The binder covers a patch of loops and short stretches of helix on YtxJ, a bacillithiol system redox-active protein from Bacillales. On this surface, hydrophobic side chains lie among charged and polar ones.

Target sequence: MNLSNTTGNASAGSTKGVVIKVQQLTTSEDVREFLTQSNNQPVLIFKHSTTCPISAAANKEVTAYEKQSDTQIGLIRVIEERPISLELADTLQVRHQSPQAIVVRDGKAVWNTSHFDITVNALTEAIAENR

Starting sequence of the 63-residue minibinder: SALEILEERIKNYSPKARKILIKSFKYYLENYAEELSDEEVVEQFFEDNYGSEEDFKKYYKKF

Binder helix 2 initially lies along target T51, P53, I79 and E80, helix 3 reaches target C52, R82 and H96, and helix 4 meets target I54, H115 and F116. All structures and outcomes here are computed, not measured. Each design edits the best sequence so far, called the parent sequence.

## Design 1

Is binding to the target worse or better with Y50N+K62V?

Prediction: Far worse. In the parent sequence, Y50 in helix 3 rests against target C52 and I54, and K62 in helix 4 against target F116. Shortening both may remove that support, but the variant cannot be placed reliably, so its contacts are unknown.

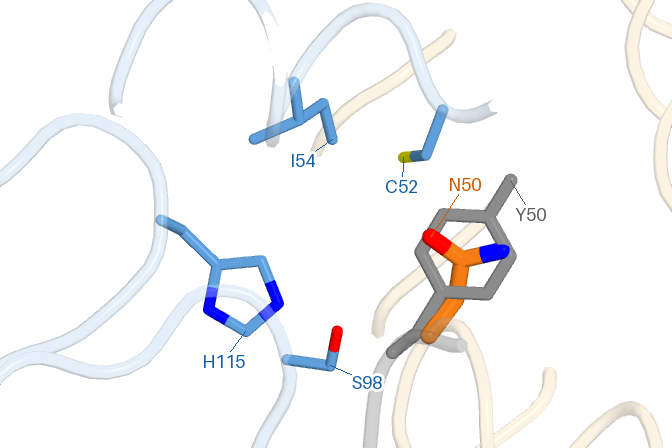
Y50N, with the old side chain gray, the new one orange, and target C52, I54, S98 and H115 blue. These views use one predicted model apiece and draw its polar contacts as dashes; only those that persist from model to model count as bonds in the text.

## Design 2

Does E47Q+G51L compromise recognition of the target?

Prediction: Yes, severely. Binder E47 hydrogen-bonds to target H96 through its backbone, which glutamine could also do. Binder loop residue G51 grazes target R95 through S98, where leucine may not fit. Without a dependable model of the complex, this remains an inference.

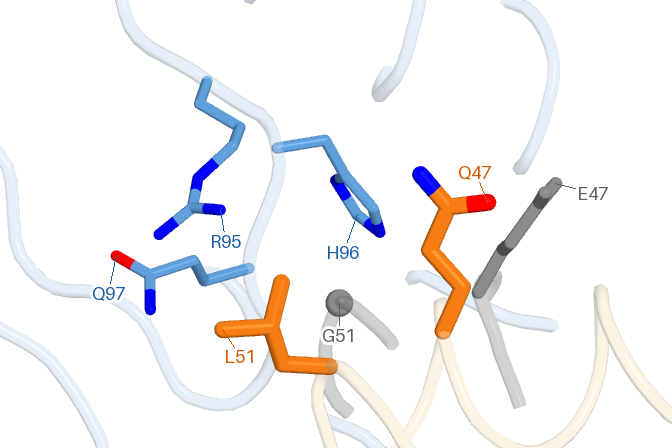
E47Q+G51L beside target R95, H96 and Q97.

## Design 3

Is binding diminished in the N31F+N49S variant?

Prediction: No, it is enhanced, and this becomes the parent sequence. In helix 2, N31 only brushes target I79, whereas F31 packs against I79 and E80. In helix 3, the new serine gives up a hydrogen bond to target S49 and most contact with I79. The added hydrophobic packing plausibly outweighs those losses.

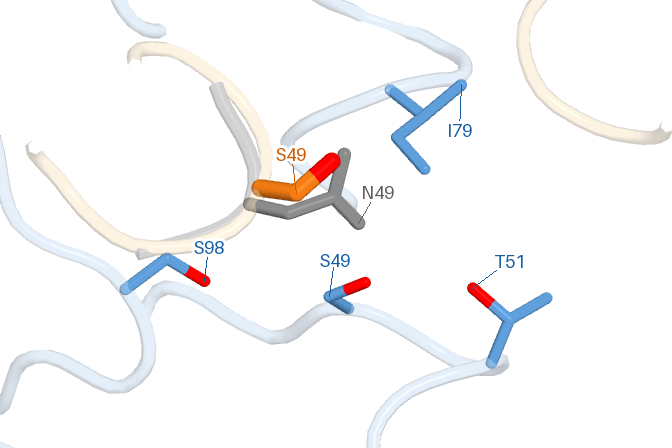
N49S near target S49, T51, I79 and S98.

## Design 4

Is Y28D+F63D a stronger or weaker binder than the parent sequence?

Prediction: Weaker. Binder position 28 still touches target I79, but the terminal aspartate loses the hold F63 has on target P53, I54 and F116. A charged group probably suits that hydrophobic patch poorly.

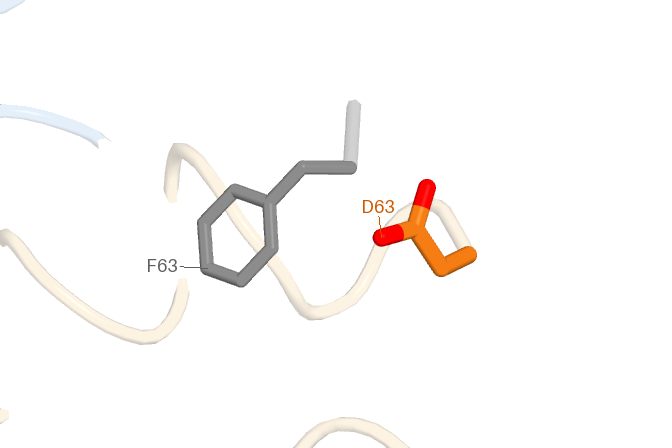
F63D, with the old binder laid onto the new pose and no target residue near enough to draw.

## Design 5

How does F31N+Y32W rate as a change to binding?

Prediction: Harmful, most likely. Binder loop position 32 gains contact with target R82, while N31 keeps target I79 but loses E80. The tryptophan apparently cannot make up for the missing phenylalanine.

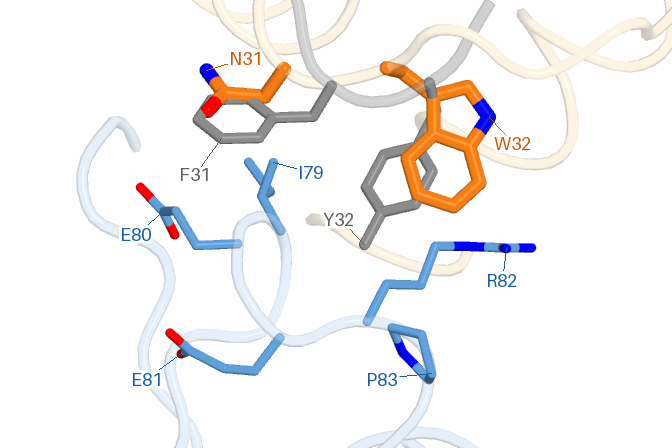
F31N+Y32W beside target I79, E80 and R82.

## Design 6

Is binding worse or better with F31K+S49I?

Prediction: Worse. Binder I49 gains packing against target I79 and a backbone hydrogen bond to S98. However, K31 loses target E80, and binder Y59 loses target I54. Placing a charge beside target I79 may contribute, though the edits are not separated.

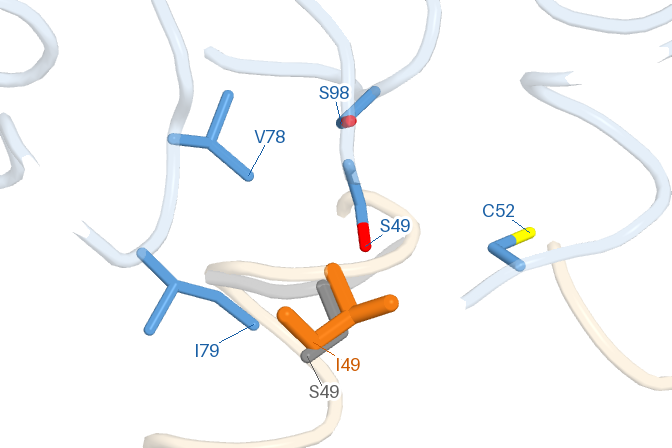
S49I among target S49, C52, V78, I79 and S98.

## Design 7

Does Y28V+D55H compromise recognition of the target?

Prediction: Yes, recognition is compromised. V28 still meets target I79, and H55 in helix 4 touches target I54 as well as H115. Yet the binder shifts: helix 3 gains contacts while I20 and S24 in helix 2 lose theirs with target P53 and T51. The move seems to cost more than it brings.

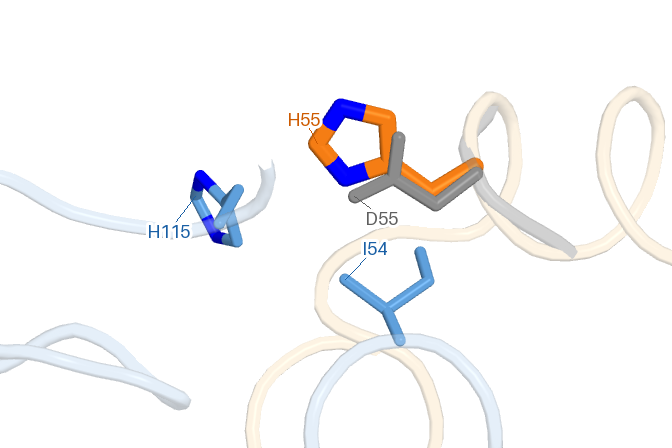
D55H near target I54 and H115, with the old binder laid onto the new pose.

## Design 8

Is binding diminished in the F31V+Y32D variant?

Prediction: No, it is about the same, and the parent sequence stays. V31 preserves packing against target I79 and E80, while neither residue at binder position 32 makes lasting contact. A smaller hydrophobic side chain appears adequate at 31.

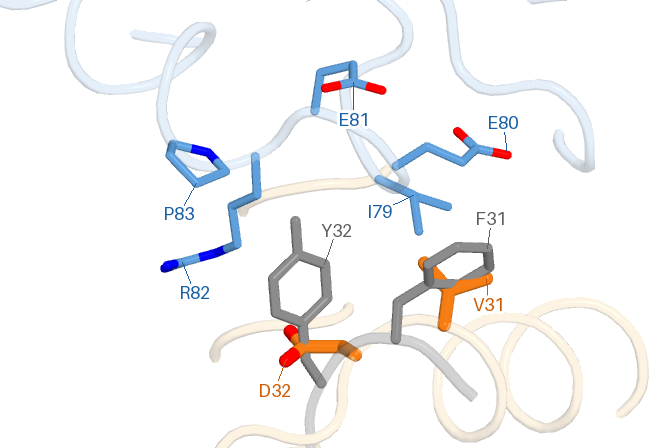
F31V+Y32D beside target I79, E80 and R82.

## Design 9

Is Y50F+Y59N a stronger or weaker binder than the parent sequence?

Prediction: Stronger, and both edits carry forward. F50 keeps its contacts with target C52 and H115 and adds a backbone-to-backbone hydrogen bond with S98. In helix 4, N59 gives up target I54 but retains H115 and F116. Dropping the hydroxyl at 50 may let the backbone settle closer, although either edit could be responsible.

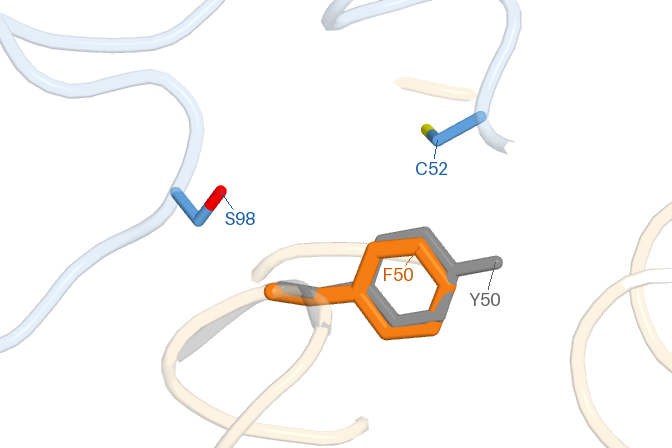
Y50F next to target C52 and S98.

## Design 10

How does I20L rate as a change to binding?

Prediction: Neutral, most likely, so I20 stays. Both side chains reach from helix 2 to target P53, and their similar size and hydrophobicity seem to serve equally well.

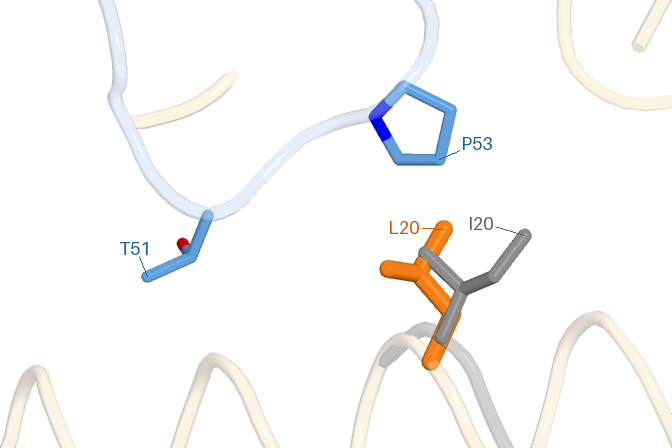
I20L near target T51 and P53.

## Design 11

Is binding worse or better with F63M?

Prediction: Better, and the edit is kept. In this parent sequence, F63 touches target P53 and I54; methionine reaches F116 too. Binder N59 also gains a hydrogen bond to target H115. A flexible hydrophobic chain may follow this patch more closely than a rigid ring.

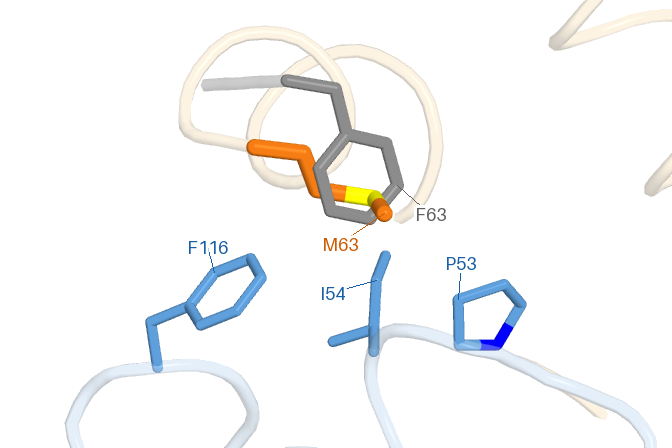
F63M against target P53, I54 and F116.

## Design 12

Does Y27K+M63L compromise recognition of the target?

Prediction: No, recognition is essentially unaffected, and neither edit is kept. L63 covers the same patch as methionine. In helix 2, K27 retains target T51 but loses the tyrosine's packing against I79 and E80 and its hydrogen bond to E80. New contacts, including binder F31 with target T51 and binder F50 with target I54, may compensate.

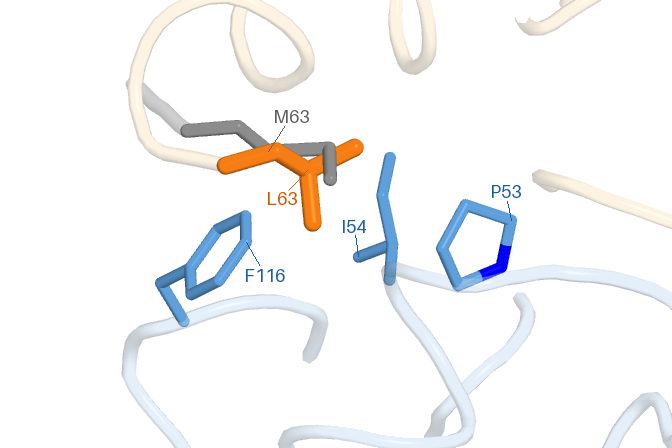
M63L against target P53, I54 and F116.

## Design 13

Is binding diminished in the Y27V variant?

Prediction: Yes, diminished. Valine keeps target T51 but loses I79 and E80, and binder S24 loses its hydrogen bond to T51. Design 12 tolerates the same losses, so they are not the whole explanation; its compensating contacts are absent here.

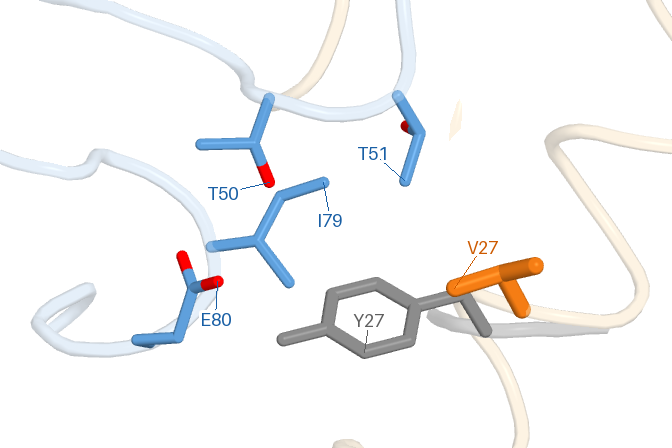
Y27V near target T51, I79 and E80.

## Design 14

Is Y32K+D48L a stronger or weaker binder than the parent sequence?

Prediction: Stronger, and both edits are kept. In helix 3, L48 trades the aspartate's salt bridge with target R82 for packing across V78, I79, R82 and L86. Binder Y32, which by now contacts target I79 and R82, becomes a lysine that only skims R82. Burying hydrophobic surface plausibly outweighs the lost polar bonds, though neither edit is tested alone.

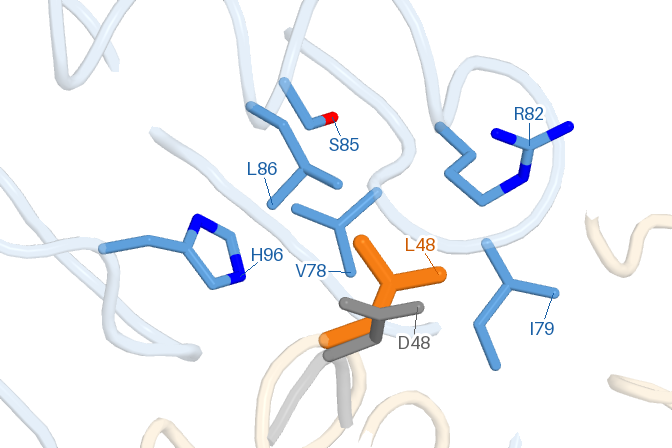
D48L among target V78, I79, R82, L86 and H96.

## Design 15

How does F31Q rate as a change to binding?

Prediction: Very harmful, most likely. Glutamine still touches target I79 but loses packing against E80 and a backbone hydrogen bond to R82. This single edit supports what the asparagine, lysine and valine variants suggest: binder position 31 favors a hydrophobic side chain.

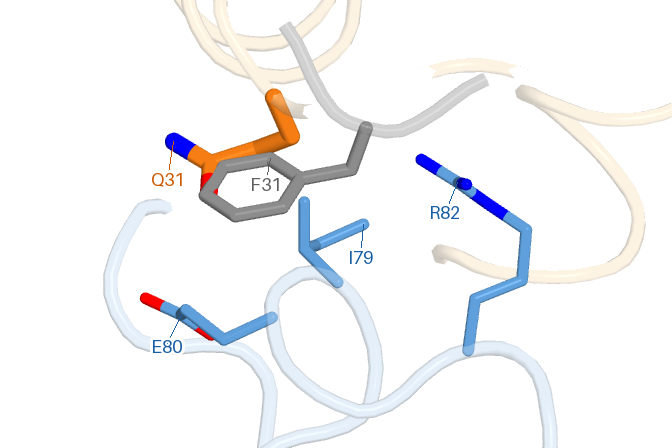
F31Q beside target I79, E80 and R82.

## Design 16

Is binding worse or better with E47W+F50N?

Prediction: Far worse. W47 keeps the backbone hydrogen bond to target H96, but N50 loses packing against target C52 and the backbone bond with S98. Removing the ring is the likelier cause, echoing design 1, although both designs include a second edit.

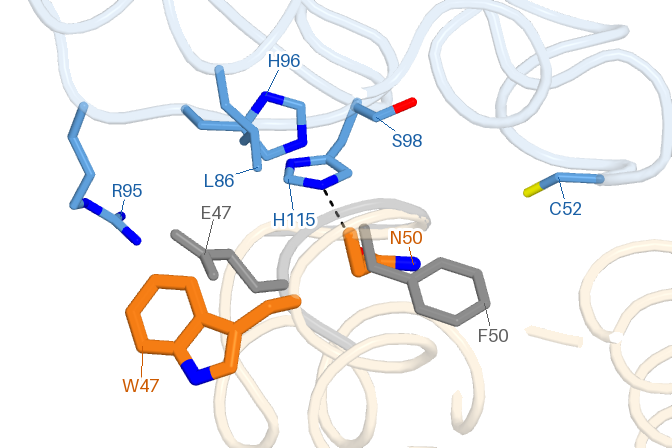
E47W+F50N near target C52, H96, S98 and H115.

## What the target wants

Design 14 is the best overall, with far better predicted binding than the start and a confidently modelled interface. It carries N31F+Y32K+D48L+N49S+Y50F+Y59N+F63M.

Final sequence: SALEILEERIKNYSPKARKILIKSFKYYLEFKAEELSDEEVVEQFFELSFGSEEDFKKNYKKM

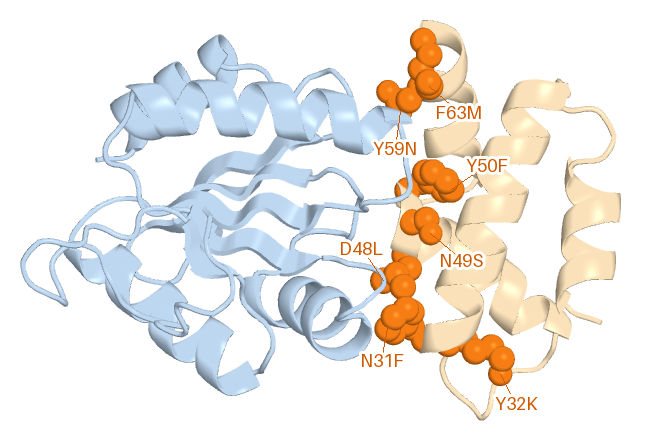
The final complex, with the target pale blue, the binder pale orange, and side chains that differ from the start as orange spheres.

The predictions favor hydrophobic side chains at four binder positions: phenylalanine or valine at 31 against target I79 and E80, leucine at 48 against target V78, I79, R82 and L86, phenylalanine at 50 against target C52, and methionine or perhaps leucine at 63 against target P53, I54 and F116. Single edits support 31 and 63, while the case for 48 and 50 rests on paired edits.

Around these, binder S24, Y27 and N59 hydrogen-bond to target T51, E80 and H115, respectively, and the backbone of helix 3 bonds to target H96 and S98. The predictions argue against polar or charged replacements at binder positions 31, 50 and 63, valine at 27, and probably a bulky residue in place of G51.